# Fitting a nanobody to a helical patch on an Acinetobacter TetR-type regulator

This site asked a binder to cover hydrophobic side chains without stranding the polar groups around them. On the target, an Acinetobacter protein with a TetR-type C-terminal domain, helices and a short loop placed aromatic and aliphatic residues beside glutamates, amides and exposed backbone. Every structure and binding effect described here was computed, and none was measured.

Target sequence: MCQRALSIIYLPEAMKLDRVLFELAAEQSPLTQQFFDASHSRMGNVWCGFFEQAITLNFIQADDPLKQTELIVALMLGTRHHKVLLGLDSVPTTVEIEQMIEQAIELFLLKYQPKF

Starting nanobody: QVQLQESGGGVVGPGGSLRLACAFSGRLSSFDAIAWFRQTPGEERDFVAAILLKLGITSYGDFVEGRFTITRDNAKNTVNLQMNFLKPEDTADYYCAAIPLFRPGPEDYYWGQGTQVTVSS

Structure prediction before any mutation:
């Protein structure tokens, strides 16, 4: 699921949409919020399932799901996503995406593991 | 598809030890977990322990209180549950499950057939 979500973000059509979103923001378009919310609502449903299961399996402490989503997404995207959107770096390979997700999960769990 | 087979259950006195094994096969993501649950008749399954397959990070249910240890044997594709200081309250059917962390709902879990642990007082 996470690898598939990151692969979708780097598809050419998804990147074109991201670039359009930045243009709408520069023009102060009211559509900017609508597109952002629609994209993040779908992503939030995916992460909501992860957090529910991770809490059930006692891997993480509960917190505000929005904060947890923002952290894991930031860890997965890093700076690479911005560089690719700017044409300054290549789209990550399938192997690179897997490594990025592994590191993101490991770091996220360091923050949110239950204390003994 | 994923197949799971538990072994190692049995009868033991209070304070004794047992080692459960979960042999797994099939397609699992590196981000999936193998977990142990337990169930007594008429109750829901209680979480016992879990391990992330790739990262090796472990977690335990609160009632475990340091008595159990979950480990993975990469060479044998098994996940083991070492159970020490067993109490009569630990008597249950123990199930191994493969859990895709990024899929919603327990219907996406793959379950073994279970192995009985009996701690007789």
């Amino acid at each position: 699921m996470c690898q598939r979500a990151l692969s979708i973000i780097y598809l050419p059509e998804a990147m074109k949409l991201d670039r359009v979103l930045f243009e709408l923001a520069a023009e102060q378009s009211p559509l900017t919020q609508q597109f952002f919310d629609a994209s993040h609502s779908r992503m939030g449903n995916v992460w909501c399932g992860f957090f529910e299961q991770a809490i059930t399996l006692n891997f993480i402490q509960a917190d505000d799901p929005l904060k947890q989503t923002e952290l894991i997404v930031a860890l997965m995207l890093g700076t690479r996503h911005h560089k690719v959107l700017l044409g300054l770096d290549s789209v990550p390979t399938t192997v690179e995406i897997e490594q990025m997700i592994e590191q993101a999960i490991e770091l996220f769990l360091l923050k949110y593991q239950p204390k003994f | 598809q994923v197949q799971l087979q538990e072994s190692g259950g049995g009868v033991v006195g209070p304070g004794g030890s047992l080692r459960l094994a979960c042999a797994f096969s099939g397609r699992l993501s590196s981000f999936d977990a193998i977990a142990w649950f337990r169930q007594t008749p008429g109750e829901e399954r209680d979480f016992v322990a879990a391990i992330l397959l790739k990262l090796g990070i472990t977690s335990y249910g609160d009632f475990v209180e340091g008595r159990f240890t979950i480990t993975r044997d990469n060479a044998k594709n098994t996940v083991n549950l070492q159970m020490n200081f067993l109490k009569p309250e630990d008597t249950a059917d123990y199930y191994c499950a493969a859990i895709p962390l990024f899929r919603p709902g327990p219907e996406d879990y793959y379950w073994g057939q279970g192995t009985q642990v009996t701690v007789s007082s």

Numbering is sequential along each chain and follows no antibody scheme. All swaps were in the nanobody, and the starting design was the first running best.

## 1. L55F

The first mutant carried L55F in CDR2, where leucine had rested against target Ile105 and Glu106. Predicted binding was weaker, and the complex could not be modelled reliably. The ring may have been too bulky to lie against this helix.

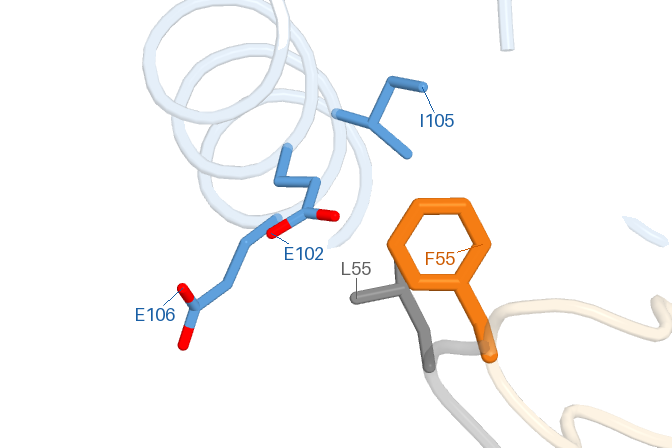
L55F beside target Glu102, Ile105 and Glu106, with the old side chain gray, the new one orange and target residues blue. In every panel, a dashed line is a polar contact in that particular model; some don't hold up in repeat predictions, and the text doesn't count them.

## 2. I57L

The swap I57L altered a CDR2 isoleucine that touched target Phe59 and Leu109. This mutant scored below the starting design and had no dependable binding geometry. Since the two side chains are isomers, the position of the branch probably mattered.

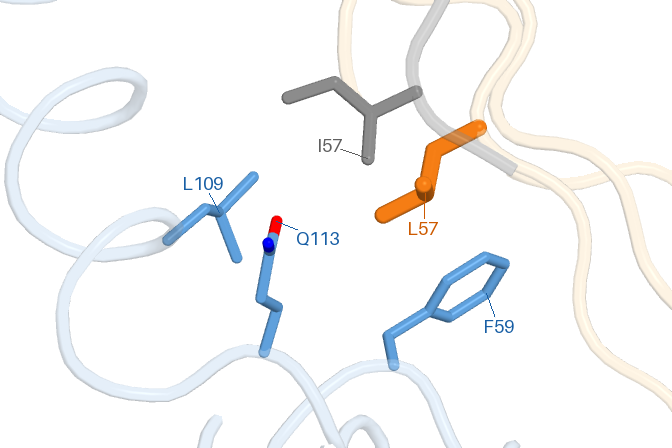
I57L with target Phe59, Leu109 and Gln113.

## 3. S30G, L52I, R103E and Y109R

Here S30G, L52I, R103E and Y109R came together. The binder's Ser30 had hydrogen-bonded to target Glu98, its Leu52 had touched target Phe59, and its Tyr109 had leaned on and hydrogen-bonded to target Gln53. Binder Arg103 had no steady partner. The combination was predicted to improve binding and became the running best.

In the binder, Gly30 lost the serine's bond, Ile52 stayed against target Phe59, and Arg109 only grazed the surface. The new Glu103 bonded through its backbone to target Gln53, while binder Lys54 gained a salt bridge to target Glu98. These polar gains may have outweighed the losses, but no single swap could be credited.

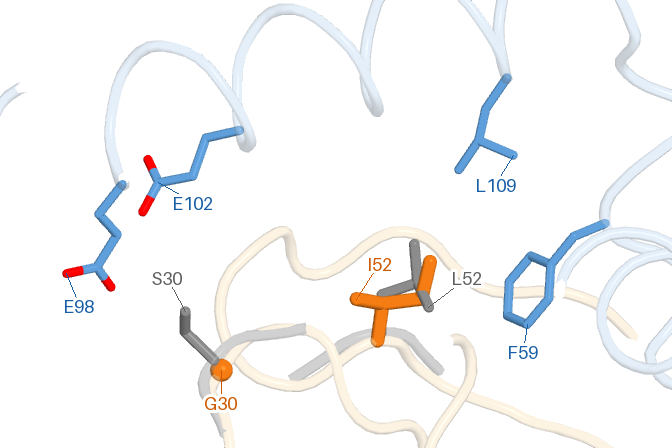
L52I and S30G with target Phe59, Glu98, Glu102 and Leu109.

## 4. F102Y

In CDR3, F102Y added a hydroxyl to a ring lodged among target Cys2, Trp47, Phe50 and Ile105. The predicted effect was strongly negative. No trustworthy complex emerged, plausibly because this hydrophobic pocket offered a hydroxyl neither room nor a bonding partner.

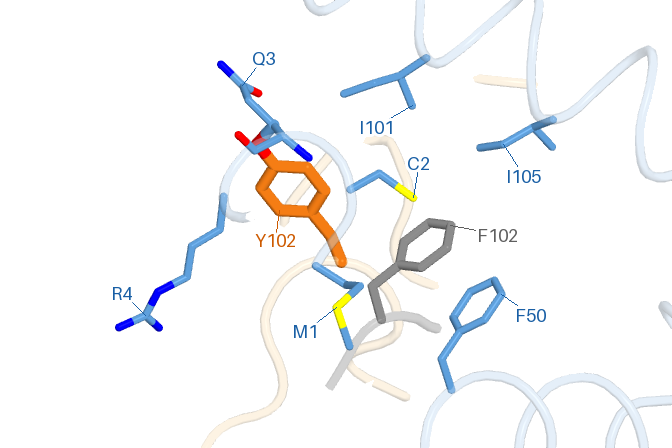
F102Y among target Cys2, Phe50, Ile101 and Ile105.

## 5. S59A and P100H

This mutant paired S59A with P100H. The serine had hydrogen-bonded to the backbone of target Leu57 and touched target Asn58 and Phe59, while the proline's backbone had bonded to target Gln53. The pair was predicted to impair binding.

The histidine kept the backbone bond and the alanine kept the packing, but the hydroxyl's bond was gone. Binder Leu101 gained contacts as binder Phe31 left the target. Losing the serine's bond was a likely cost, though the swaps were not separated.

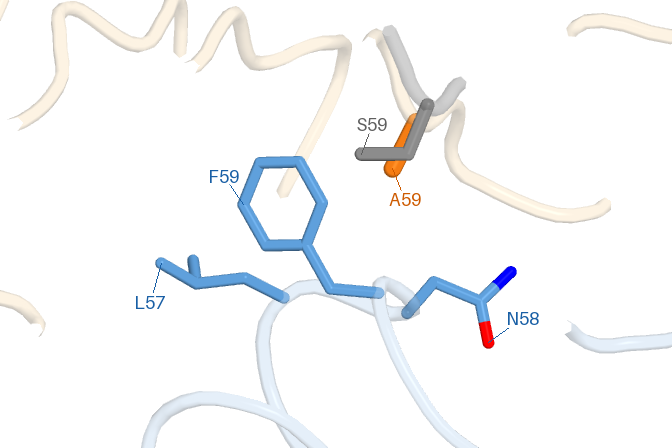
S59A beside target Leu57, Asn58 and Phe59.

## 6. D32Y and P100D

Next, D32Y replaced a CDR1 aspartate with no steady target contact, and P100D replaced the proline whose backbone bonded to target Gln53. The mutant scored above the running best, and both swaps were carried forward.

The tyrosine found no steady partner, and the new aspartate kept the backbone bond. Elsewhere, binder Ile57 reached target Glu106, and binder Arg109 hydrogen-bonded to target Gln53. The swapped residues' own contacts did not explain the gain, which may have come from a shift in the loops.

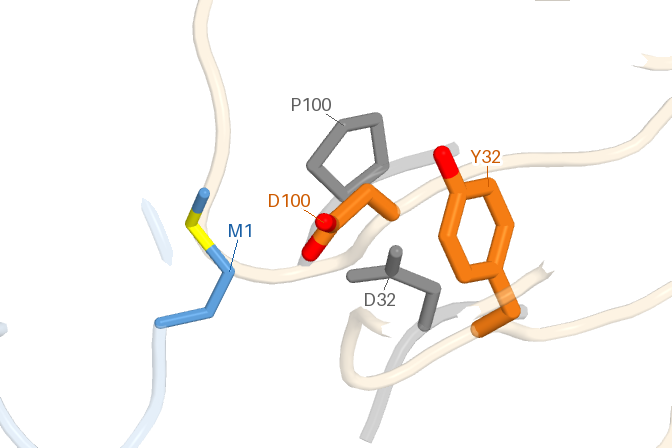
P100D and D32Y with target Met1.

## 7. I52L and L101F

With I52L and L101F, leucine returned to a position facing target Phe59, and a ring replaced the CDR3 leucine on target Phe50. The result was expected to be a weaker binder.

Binder Leu52 kept its partner, and the new ring spread over target Phe50, Ala54, Leu57 and Phe59. Broader contact was not enough, and the contacts did not reveal which swap was responsible.

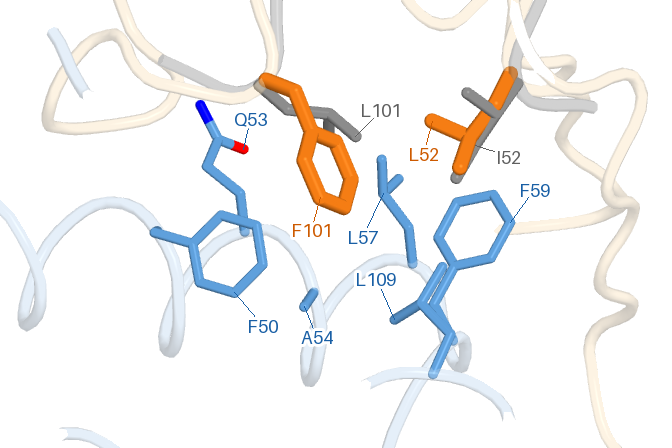
L101F and I52L with target Phe50, Ala54, Leu57 and Phe59.

## 8. F31N and F102S

Two rings gave way to small polar groups in F31N and F102S. The first had lain against target Glu102 and Ile105, the second against target Cys2, Trp47, Phe50 and Ile105. Predicted binding was far weaker, and the nanobody's placement became uncertain. Lost hydrophobic burial was the likely cause.

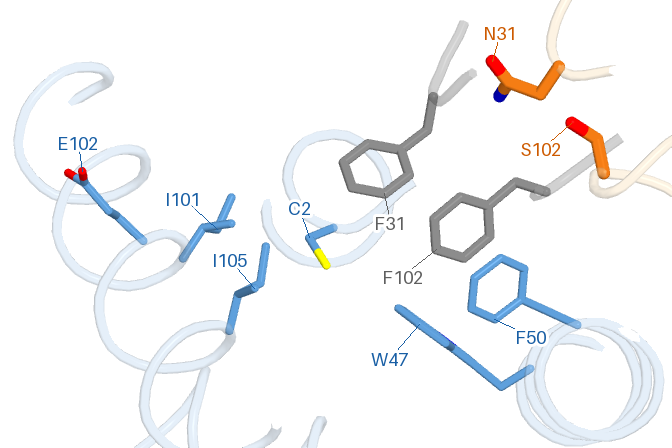
F102S and F31N with target Trp47, Phe50, Glu102 and Ile105.

## 9. F31L, L101V, F102W and P104R

This mutant combined F31L, L101V, F102W and P104R. In that order, the old residues had met the target at Glu102 and Ile105, at Phe50, in the pocket around Trp47, and faintly at Gln53. It scored far below the running best and yielded no reliable complex. Tryptophan may have overfilled the pocket, although any of the other swaps could have contributed.

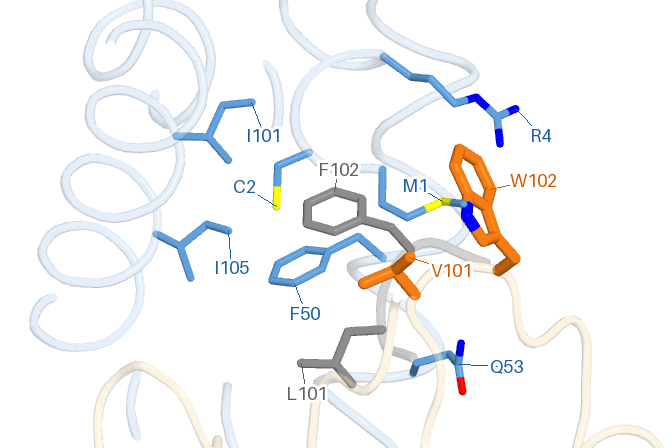
F102W and L101V laid onto the earlier design's pose, with target Cys2, Phe50, Gln53 and Ile105.

## 10. L101P

On its own, L101P replaced the leucine resting on target Phe50. The predicted effect was negative.

The proline touched target Ala54 and Phe59 instead, and formed a backbone-to-backbone hydrogen bond with that alanine. Among other rearrangements, binder Phe102 lost target Cys2 and Trp47. Proline's constrained backbone probably drew the neighbouring ring partly out of its pocket.

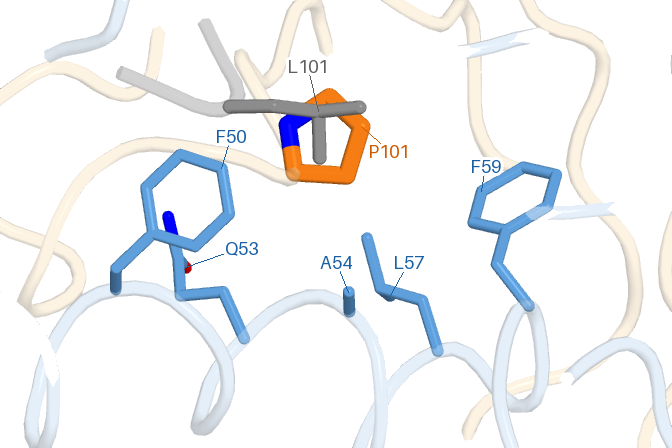
L101P with target Phe50, Ala54 and Phe59.

## 11. I51M, L55M, S59Q and R109S

The swaps were I51M, L55M, S59Q and R109S. The isoleucine had skimmed target Phe59, and the leucine had covered target Ile105 and Glu106. The serine and arginine had hydrogen-bonded to the target's Leu57 backbone and Gln53, respectively. Together the swaps were predicted to impair binding severely.

No bound arrangement could be assigned with confidence. Disturbing hydrogen bonds and fitted packing at once may have been too much.

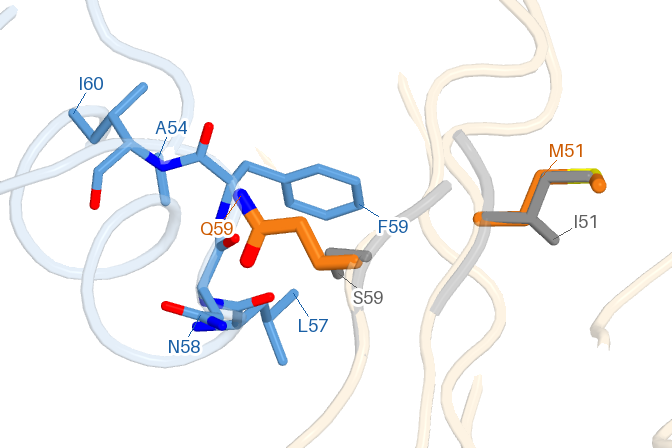
S59Q and I51M laid onto the earlier design's pose, with target Leu57, Asn58 and Phe59.

## 12. F31M

In CDR1, F31M exchanged the ring against target Glu102 and Ile105 for a flexible thioether. Predicted binding was stronger, making this mutant the running best. Methionine touched the same residues, so the partners alone did not explain the gain. Its chain may have followed the helix surface more comfortably.

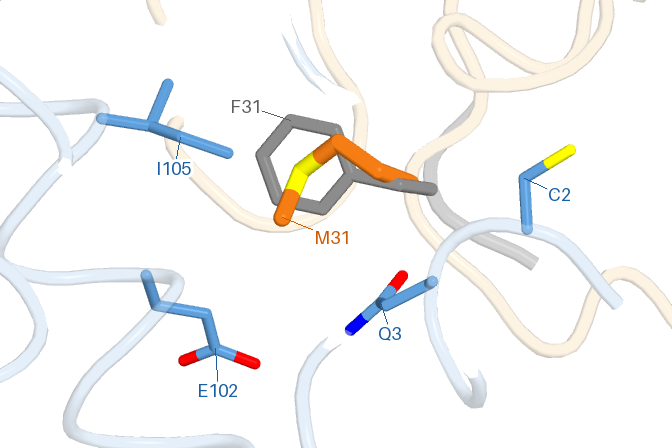
F31M with target Cys2, Gln3, Glu102 and Ile105.

## 13. I52R

The swap I52R put arginine where isoleucine had met target Phe59. This mutant was expected to be a much weaker binder, and its docking was unresolved. A long, charged side chain was probably costly to bury in a spot that had accommodated leucine and isoleucine.

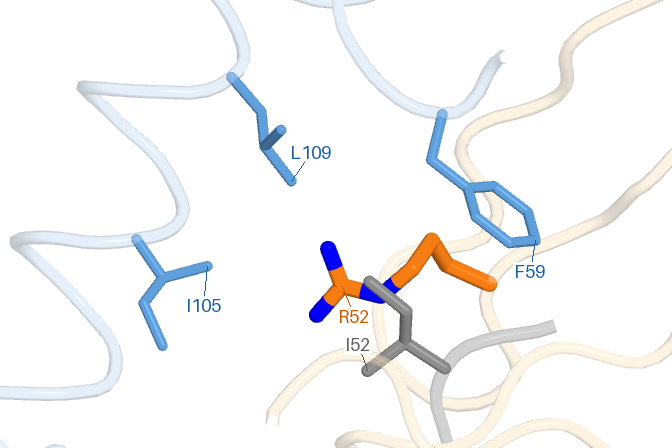
I52R with target Phe59, Ile105 and Leu109.

## 14. F102L

By now, the ring replaced in F102L contacted target Gln3, Leu6, Val46, Trp47, Phe50, Ile101 and Ile105. The mutant scored below the running best.

Leucine reached only target Cys2 and Phe50. New hydrogen bonds, from the backbone of binder Asp100 to target Gln53 and from binder Glu103 to the backbone of target Met1, apparently could not compensate for an underfilled pocket.

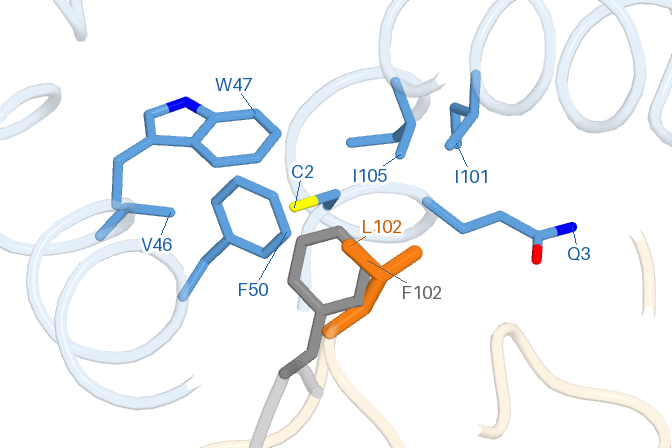
F102L among target Cys2, Val46, Trp47, Phe50 and Ile105.

## 15. M31F and F102L

Here M31F replaced the methionine on target Glu102 and Ile105, while F102L again replaced the ring in the pocket around target Trp47. The predicted effect was negative.

The restored Phe31 kept the methionine's partners, and the leucine touched target Cys2, Phe50 and Ile105. Binder Leu55 and Ile57 lost target Ile105 and Glu106, respectively. A ring in CDR1 seemingly could not stand in for the one removed from CDR3.

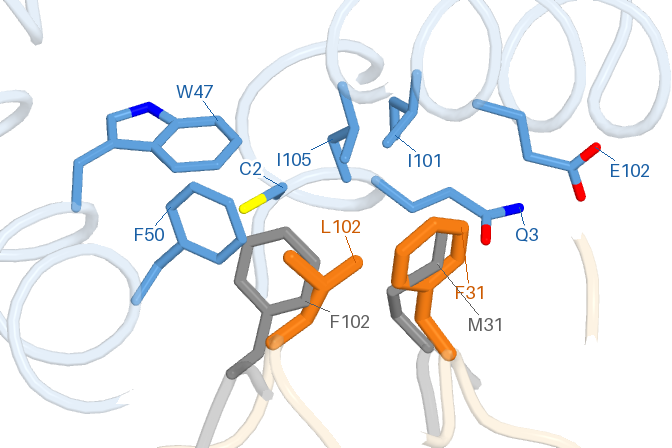
F102L and M31F with target Cys2, Phe50, Glu102 and Ile105.

## 16. K54H, L55I, F102W and R109L

This mutant carried K54H, L55I, F102W and R109L. The lysine had formed a salt bridge with target Glu102, and the leucine had lain on target Ile105 and Glu106. The phenylalanine had occupied the pocket, and the arginine had bonded to target Gln53. Predicted binding was much weaker, with no credible model of the complex. An oversized ring and lost polar pairings were both plausible causes.

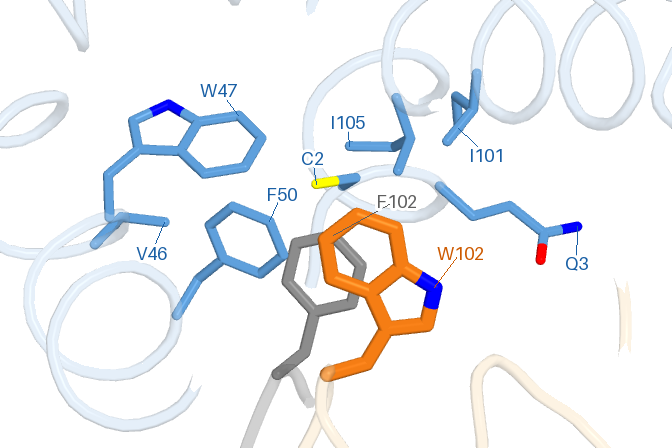
F102W among target Val46, Trp47, Phe50, Ile101 and Ile105.

## 17. T58V, S59G, D100Y and L101A

Both CDR2 and CDR3 changed with T58V, S59G, D100Y and L101A. The threonine and aspartate had only brushed target Phe59 and Gln53, respectively. The serine had bonded to the target's Leu57 backbone, and the leucine had sat on target Phe50. The set was predicted to impair binding greatly.

The nanobody could not be placed reliably. Trimming the serine and leucine seemed the likeliest cost, as they had been the most engaged, but neither swap was isolated.

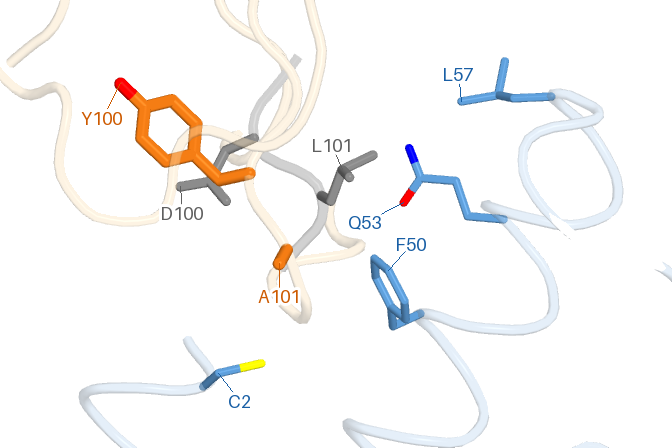
L101A and D100Y with target Cys2, Phe50, Gln53 and Leu57.

## 18. I51L and R109S

The pair I51L and R109S changed an isoleucine in marginal contact with target Phe59 and the arginine bonded to target Gln53. This mutant was expected to be a weaker binder.

The leucine stayed marginal, and the serine made no steady contact. Binder Met31 also lost target Ile105, and binder Phe102 lost target Gln3 and Leu6. Serine was probably too short to keep the hydrogen bond, though I51L may have shared the blame.

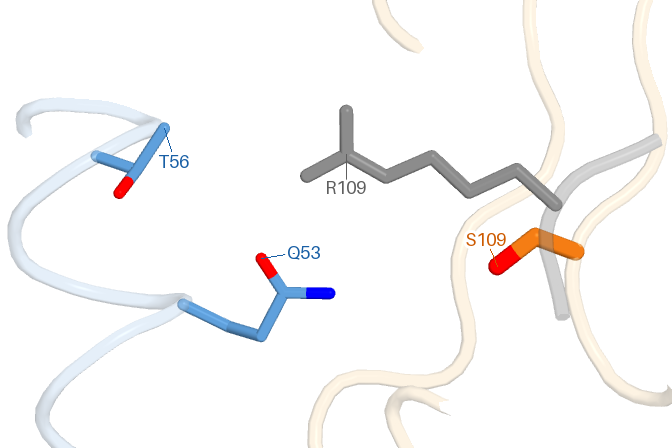
R109S with target Gln53 and Thr56.

## The resulting design

The overall best was mutant 12, which carried S30G, F31M, D32Y, L52I, P100D, R103E and Y109R. Its predicted binding was far stronger than the starting design's, and its interface was modelled with confidence.

Final nanobody: QVQLQESGGGVVGPGGSLRLACAFSGRLSGMYAIAWFRQTPGEERDFVAAIILKLGITSYGDFVEGRFTITRDNAKNTVNLQMNFLKPEDTADYYCAAIDLFEPGPEDRYWGQGTQVTVSS

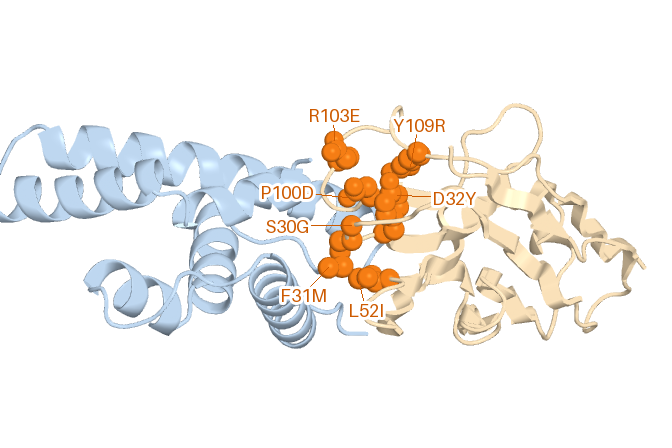
The whole final complex, with the target pale blue, the binder pale orange and side chains that differ from the start as orange spheres.

## What this target wants from a binder

Most clearly, the predictions favored phenylalanine at binder position 102, in the pocket lined by target Trp47, Phe50 and Ile105. Beside it they favored leucine at binder position 101, on target Phe50, and methionine at 31, on target Glu102 and Ile105. In CDR2 they favored aliphatic side chains of particular shapes: binder Ile52 and Ile57 against target Phe59, and binder Leu55 against target Ile105 and Glu106.

Polar contacts surrounded this core, although their side chains were only ever swapped in combinations. The favored design paired binder Lys54 with target Glu102, binder Ser59 with the target's Leu57 backbone, and binder Arg109 and the Glu103 backbone with target Gln53. The binder's framework residues Phe47 and Tyr60 met target Asn58 and went untested.

The predictions argued against tyrosine or leucine at binder position 102, arginine at 52, phenylalanine at 55, leucine at 57 and proline at 101. Mutants with tryptophan or serine at 102 also fared badly, always alongside other swaps. Overall, the predictions favored keeping the pocket snugly filled over adding contacts around its edge.